The target, a restriction endonuclease from Actinomycetes, had this sequence: MAETTSPSRTVHDIVAHIREISTSNHQRGTLFENLMVAYLSTDPTYANRFDKVWRWADWPDAPDRRDDGIDLVARTVEGGYCAIQCKFYEPQHTLRREDIDSFFTASGRAPFTERMIISTTDKWGFNAEKALDQQVKVVCLGLADIADSPIE

The starting design, a 72-residue minibinder, had this one: MKVTVVNPLEEVVRGEPIMALRRGVLFRLDGVLYFYDKEAGELWELPPEAAREAERLAEEDEEAFLRFVEEQ

Predicted complex (target, then binder):
């Protein structure tokens, strides 16, 4: 089912645009994180769930200067925090355990009450799925999930 | 002060989003602070002298923040 609005942009179009304008894998990741900040504030499900979203570097209550694995933090309407990792990959890329290990370590502590992985691939390797099953509930969004959102 | 651009969301993506609120996204682009009001589809530019107060209000009280932005 196509959930895209017809004349402006689909998530696929925006992802393709990020690939066109970026000059490095690092920049592609940064642009995708920026898009996800906007997505989480725009999507009806998450705009009702989260009342604030930051990039890690901008989060005022960050416990450390840097965290290797958390890209975004969202405050829930109940006053908790959701740790979020964003993975910008080619659609055929298979997510591996090493892509997500540091996120599980970083997000498995206070103050995080929820965890989310957002990825531009829907493909998960066996070891990555196994690692996910060993964690306290993690919401996983793929490209199809975020494509259902109206982006303005 | 409202700013007319072709695609406000694209400005957010190429900028530096500081904080997303329920109403929209506070972000910086080329050293200038903006607020994208997603419900109105509008982009607001904030003057440099308002930046600290805008950032403080955005964290503390979104309704007060929105009123503050409209006054700038």
């Amino acid at each position: 089912m196509a959930e895209t609005t017809s004349p402006s942009r689909t998530v696929h179009d925006i992802v393709a645009h990020i690939r066109e304008i970026s000059t490095s894998n690092h920049q592609r990741g940064t642009l995708f994180e920026n898009l996800m900040v906007a997505y989480l504030s725009t999507d009806p499900t998450y705009a009702n769930r989260f009342d604030k979203v930051w990039r890690w570097a901008d989060w005022p209550d960050a416990p450390d200067r840097r965290d290797d694995g958390i890209d975004l933090v969202a405050r829930t309407v109940e006053g908790g925090y959701c740790a979020i990792q964003c993975k910008f990959y080619e659609p055929q890329h298979t997510l591996r355990r090493e892509d997500i290990d540091s996120f599980f370590t970083a997000s498995g502590r206070a103050p995080f009450t929820e965890r989310m992985i957002i990825s531009t691939t829907d493909k998960w390797g066996f070891n990555a799925e196994k690692a996910l099953d060993q964690q306290v509930k993690v919401v996983c969004l793929g490209l199809a999930d975020i494509a259902d959102s109206p982006i303005e | 002060m409202k700013v007319t651009v072709v695609n406000p969301l694209e400005e957010v993506v190429r900028g530096e989003p500081i904080m997303a609120l329920r109403r929209g996204v506070l972000f910086r682009l080329d050293g200038v602070l903006y607020f994208y009001d997603k419900e109105a589809g509008e982009l607001w530019e904030l003057p440099p002298e308002a930046a600290r107060e805008a950032e403080r209000l955005a964290e503390e009280d979104e309704e007060a923040f929105l009123r503050f932005v409209e006054e700038q």

The site joined a helical face of the target, including L31, N34, L35, V37 and S41, to a strand running from D51 to R55. The binder laid its first helix against that face and its first strand alongside the target's. Every structure and change in binding described here was computed, not measured. Each step mutated the best design so far, called the reference, and numbered positions always belong to the binder.

Step 1 changed P to L at position 17 and K to Q at position 38. The proline had packed against target N34, V37 and R55, and the lysine against S41 and T42. Per the model, the pair probably impaired recognition severely. No reliable pose emerged, and either mutation could have been responsible.

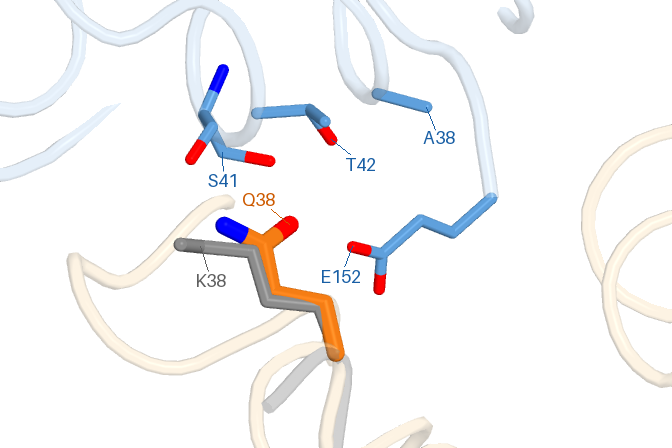
K to Q at position 38, overlaid on the reference pose near target S41 and T42, with the old side chain gray, the new one orange and target residues blue. Throughout, dashed lines are the polar contacts of just the one model drawn; some don't hold up in repeat predictions, and the text doesn't count them.

Step 2 changed A to L at position 20 and L to F at position 21. The alanine had touched target V53 and paired with its backbone, while the leucine lay against K52. The predicted outcome was a large loss, with no dependable complex. Extra bulk may have pushed the paired strands apart.

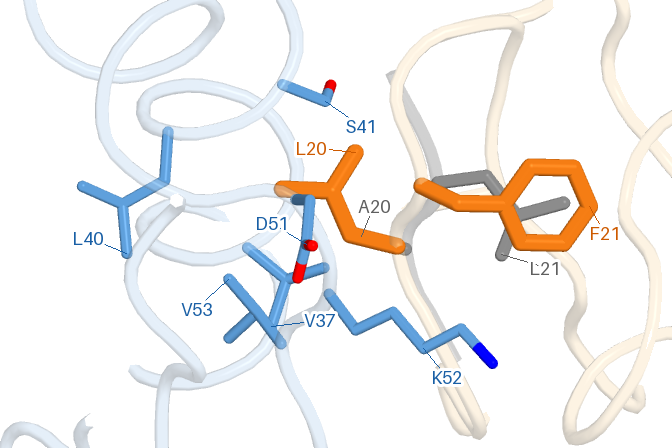
A to L at position 20 and L to F at position 21, near target V37, K52 and V53.

Step 3 changed V to I at position 12, which grazed target N34 and A38, and E to H at position 16, which grazed R55. Together they were a predicted improvement and entered the reference. The isoleucine remained peripheral, but the histidine packed against target D58 and hydrogen-bonded to it. Replacing an acid near that aspartate plausibly helped, although the mutations were not separated. Binder P17 lost a backbone hydrogen bond to target R55, and binder K38 lost touch with target S41.

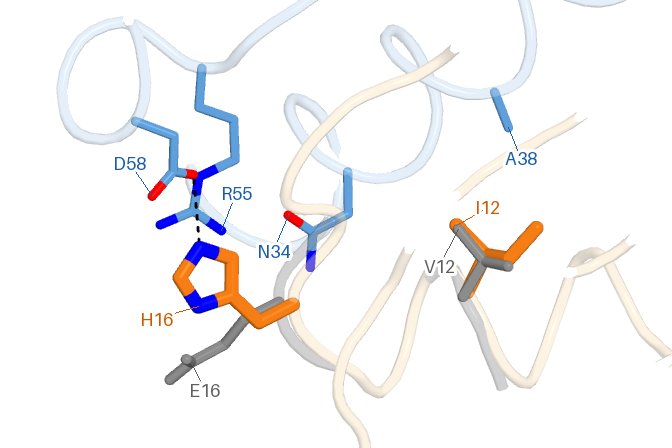
V to I at position 12 and E to H at position 16, near target N34, A38, R55 and D58.

Step 4 changed E to F at position 10, which had a salt bridge with target R9, and I to L at the peripheral position 12. The model suggested that recognition suffered. The phenylalanine met target H17 and the leucine A38, but the salt bridge was gone and binder L9 left target L35. The new packing apparently did not compensate.

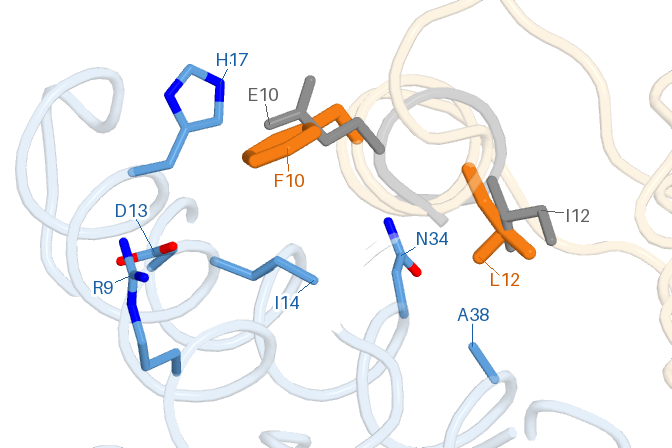
E to F at position 10 and I to L at position 12, near target R9, H17 and A38.

Step 5 changed only A to E at position 20, opposite target V53. The computed result was a large loss, without a credible pose. A longer, charged side chain probably fitted poorly in this nonpolar spot, consistent with the earlier leucine variant if space was tight.

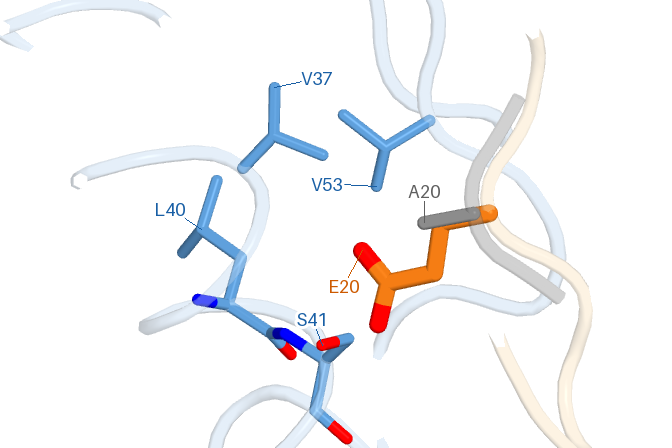
A to E at position 20, near target V37, L40 and V53.

Step 6 changed N to E at position 7, which brushed target R9 and E152, and P to D at position 17, which rested on N34, V37 and R55. These were a major predicted setback, leaving the pose uncertain. Putting a charge against target V37 may have been costly.

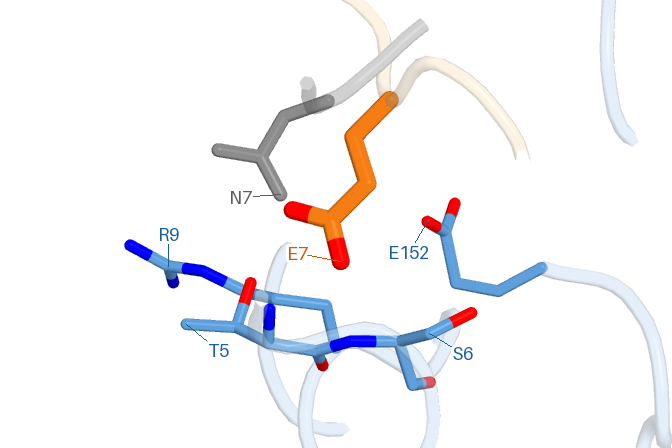
N to E at position 7, overlaid on the reference pose near target R9 and E152.

Step 7 changed I to N at position 18, in light contact with target V53, W54 and D58, and L to E at position 21, against K52. Per the model, recognition probably deteriorated sharply, and no convincing complex formed. Removing two hydrophobic side chains may have disturbed the binder's strand or its docking.

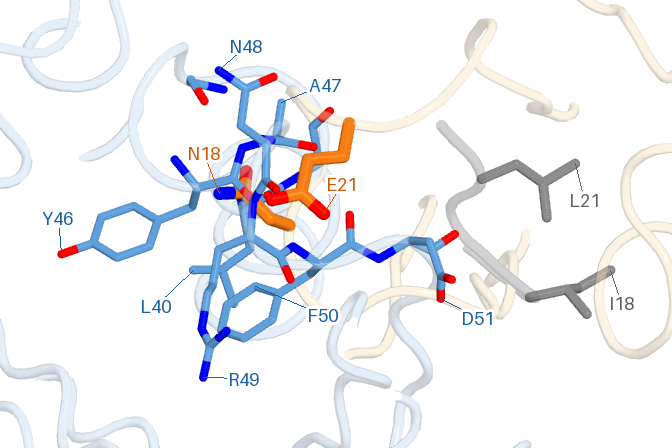
I to N at position 18 and L to E at position 21, overlaid on the reference pose near target N48, F50 and D51.

Step 8 changed I to V at the lightly engaged position 18 and M to Q at position 19, which lay on target K52 and W54. The predicted outcome was a heavy loss, with no settled pose. Glutamine would cover tryptophan less well than methionine does, though the valine could also have contributed.

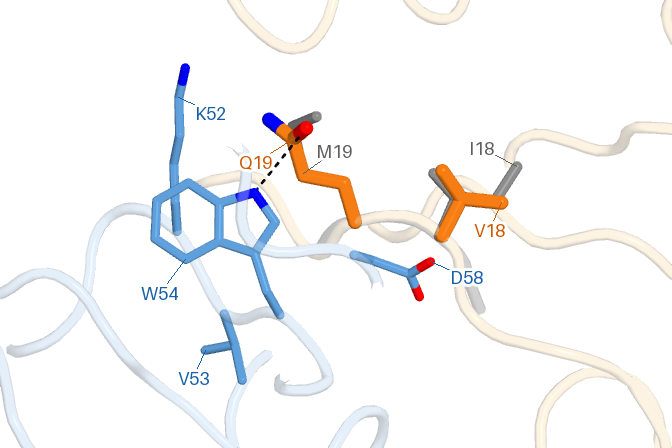
I to V at position 18 and M to Q at position 19, near target K52, W54 and D58.

Step 9 changed V to F at position 13, which packed on target L31 and L35, and P to V at position 17, beside N34 and V37. The pair was a severe setback for modelled binding and could not be placed reliably. Crowding by the ring and loss of proline's rigidity were both possible causes.

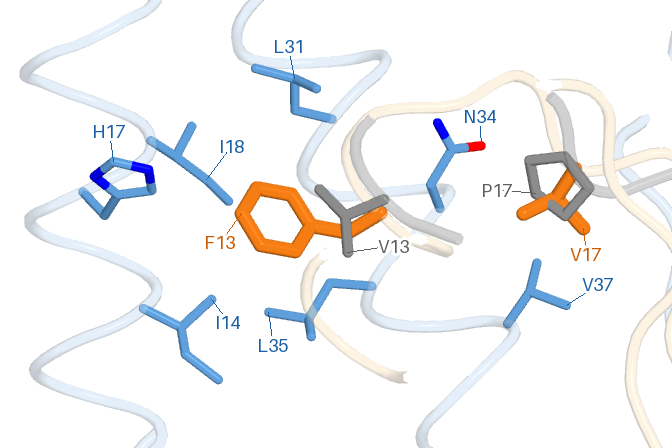
V to F at position 13 and P to V at position 17, near target L31, N34, L35 and V37.

Step 10 changed E to S at position 10, the partner of target R9, and P to F at position 17, over N34, V37 and R55. The model indicated badly impaired recognition and offered no trustworthy pose. The missing salt bridge and the bulky ring could not be judged separately.

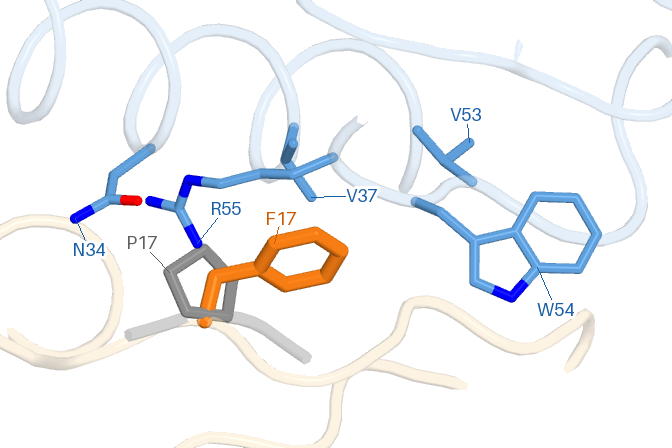
P to F at position 17, near target N34, V37 and R55.

Step 11 changed H to N at position 16, where the ring had packed and hydrogen-bonded with target D58. Against the reference, the predicted outcome was a loss. Asparagine bonded to target R55 instead, suggesting that histidine's hold on D58 was worth more.

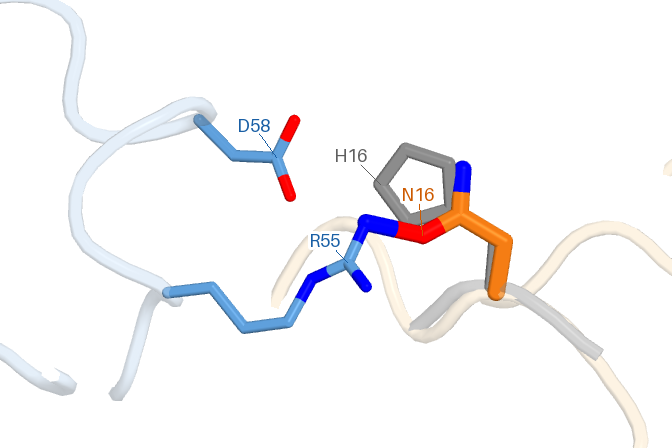
H to N at position 16, near target R55 and D58.

Step 12 changed I to V at position 12, barely reaching target N34 and A38, and P to E at position 17, against N34, V37 and R55. This was a large predicted setback, with no secure pose. The starting design had accommodated that valine, making the proline's replacement the likelier cause.

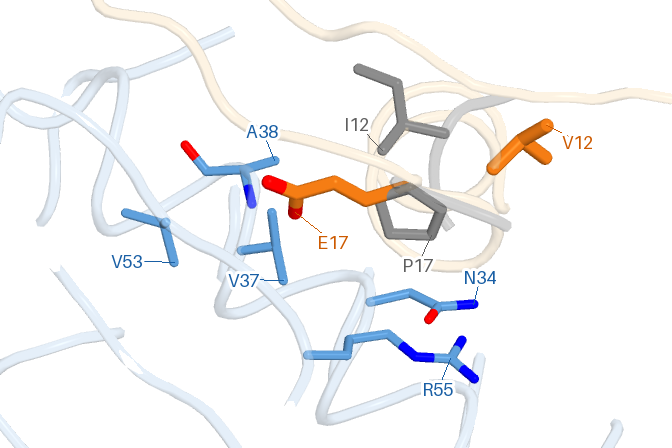
I to V at position 12 and P to E at position 17, overlaid on the reference pose near target N34, V37 and R55.

Step 13 combined P to F at position 17, in that same spot, with I to V at position 18, which skimmed target V53, W54 and D58. Per the model, recognition probably fell steeply. The phenylalanine reached target V37, V53, W54 and R55 but not N34, and the valine only grazed D58. Binder H16 lost target D58 and binder L9 lost target I14, so the ring may have displaced the binder.

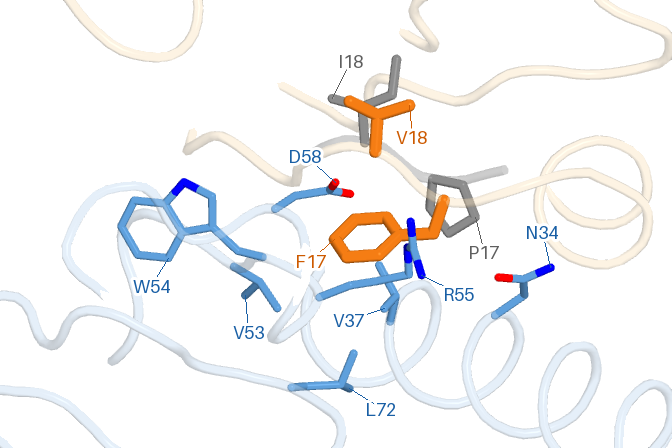
P to F at position 17 and I to V at position 18, near target V37, W54, R55 and D58.

Step 14 changed V to L at position 13, which sat on target L31 and L35 and bonded to N34 through its backbone. The computed outcome was a loss. Leucine kept those contacts and added packing on N34, while binder E10 lost its salt bridge. Its shape may have fitted less well, but the contacts gave no clear explanation.

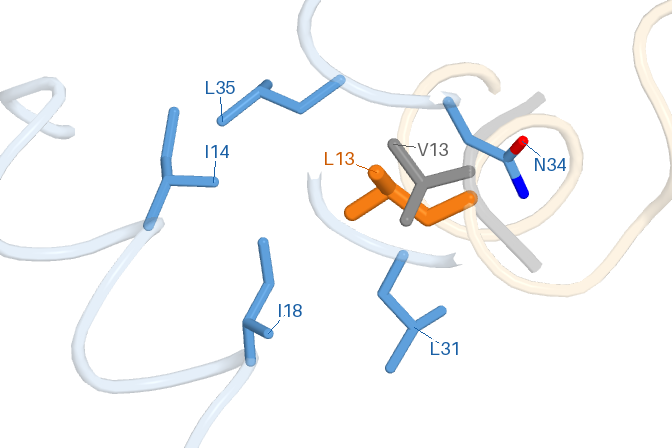
V to L at position 13, near target L31, N34 and L35.

Step 15 changed K to L at position 38, which rested on target T42. This single mutation was a major predicted setback. Leucine touched target S41 instead, a shift too modest to explain the result. A long, positive side chain may have better suited these polar surroundings.

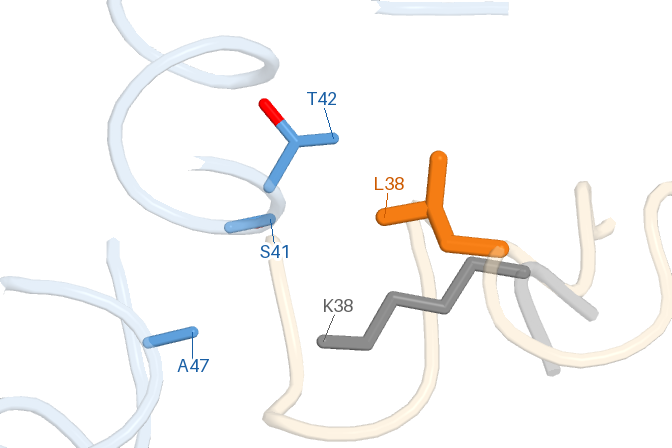
K to L at position 38, near target S41 and T42.

Step 16 changed V to I at position 13, over target L31 and L35, and K to R at position 38, on T42. The model suggested that recognition stayed about the same, and the reference stood. Isoleucine kept valine's contacts, perhaps because both branch near the backbone, while arginine kept T42 and bonded to the backbone of target S41. Binder A20 lost its packing on target V53, and binder E10 traded its salt bridge for contact with target H17.

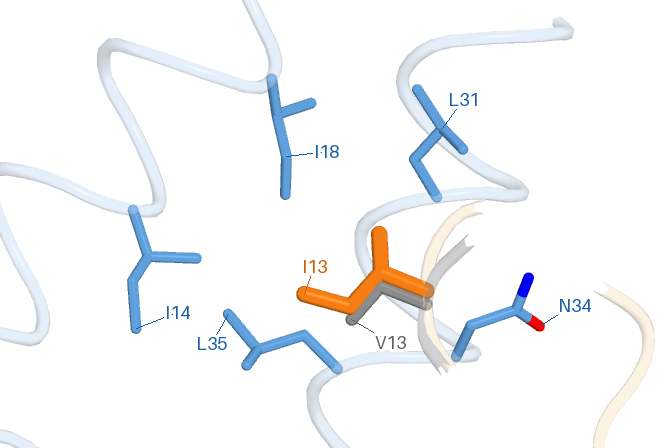
V to I at position 13, near target L31, N34 and L35.

Step 17 changed L to M at position 9, which touched target I14 and L35. The predicted outcome was a wash, so it was not kept. Methionine packed on target I14, A38 and I151, apparently exchanging one nonpolar fit for another. Binder E10 again lost its salt bridge, which therefore seemed dispensable.

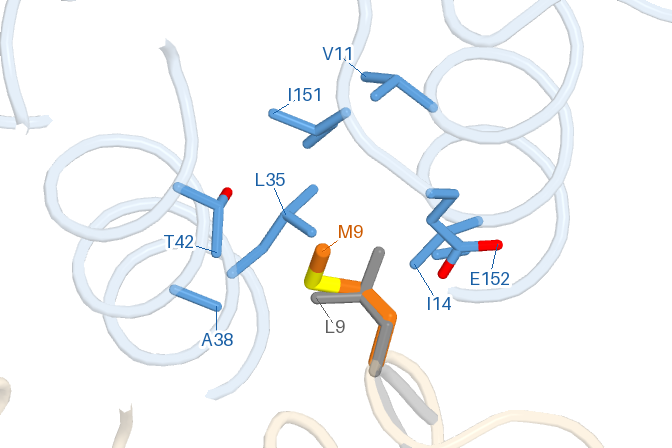
L to M at position 9, near target I14, L35, A38 and I151.

Step 18 changed E to L at position 59, whose backbone bonded to target K52 and whose charge lay near D61. This was an improvement for predicted binding and joined the reference. Leucine packed on target P60, and relief of the repulsion between two acids probably outweighed the lost hydrogen bond.

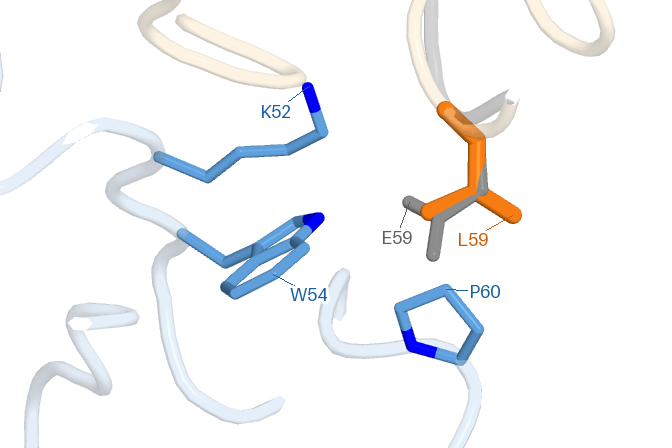
E to L at position 59, near target K52, W54 and P60.

Step 19 changed L to I at position 9, then touching target I14 and E152, and R to Y at position 14, which had no stable partner. Per the model, the pair probably enhanced recognition, and both were kept. Isoleucine packed on target A38, I151 and E152, while tyrosine hydrogen-bonded to H17 and covered H17, I21 and L31. Engaging that largely nonpolar patch was a plausible reason, though neither mutation was tested alone.

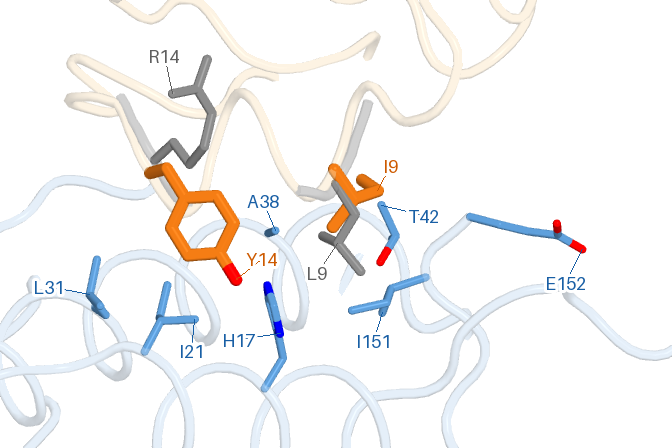
L to I at position 9 and R to Y at position 14, near target H17, I21, L31, A38 and I151.

The best design carried I9, I12, Y14, H16 and L59, had a confidently modelled interface, and was predicted to bind far better than the start: MKVTVVNPIEEIVYGHPIMALRRGVLFRLDGVLYFYDKEAGELWELPPEAAREAERLALEDEEAFLRFVEEQ

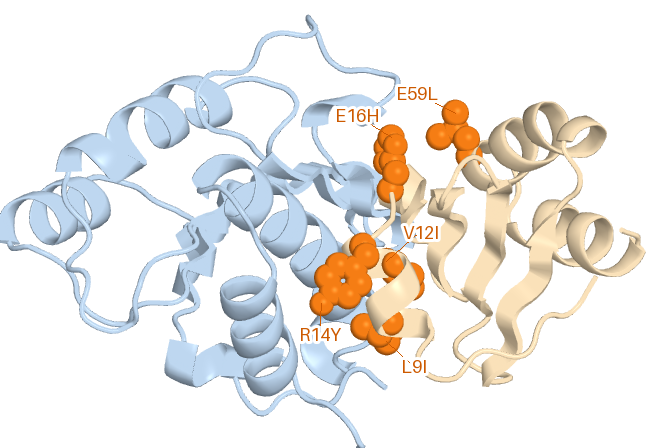
The final complex, with the target pale blue, the binder pale orange and side chains that differ from the start as orange spheres.

Against this target, the predictions favored preserving the binder's strand: proline at position 17 against target N34 and V37, a small alanine at 20 pairing with V53, and hydrophobic residues at 18, 19 and 21. Every variant that altered this stretch fared far worse, although only position 20 was tested alone.

Around that core, they favored valine or isoleucine at position 13 over target L31 and L35, a nonpolar side chain at 9, tyrosine at 14 beside target H17, histidine at 16 for target D58, lysine or arginine at 38, and leucine at 59 on target P60. They argued against bulk or charge at 17 and 20, leucine at 13 or 38, and an acid facing target D61.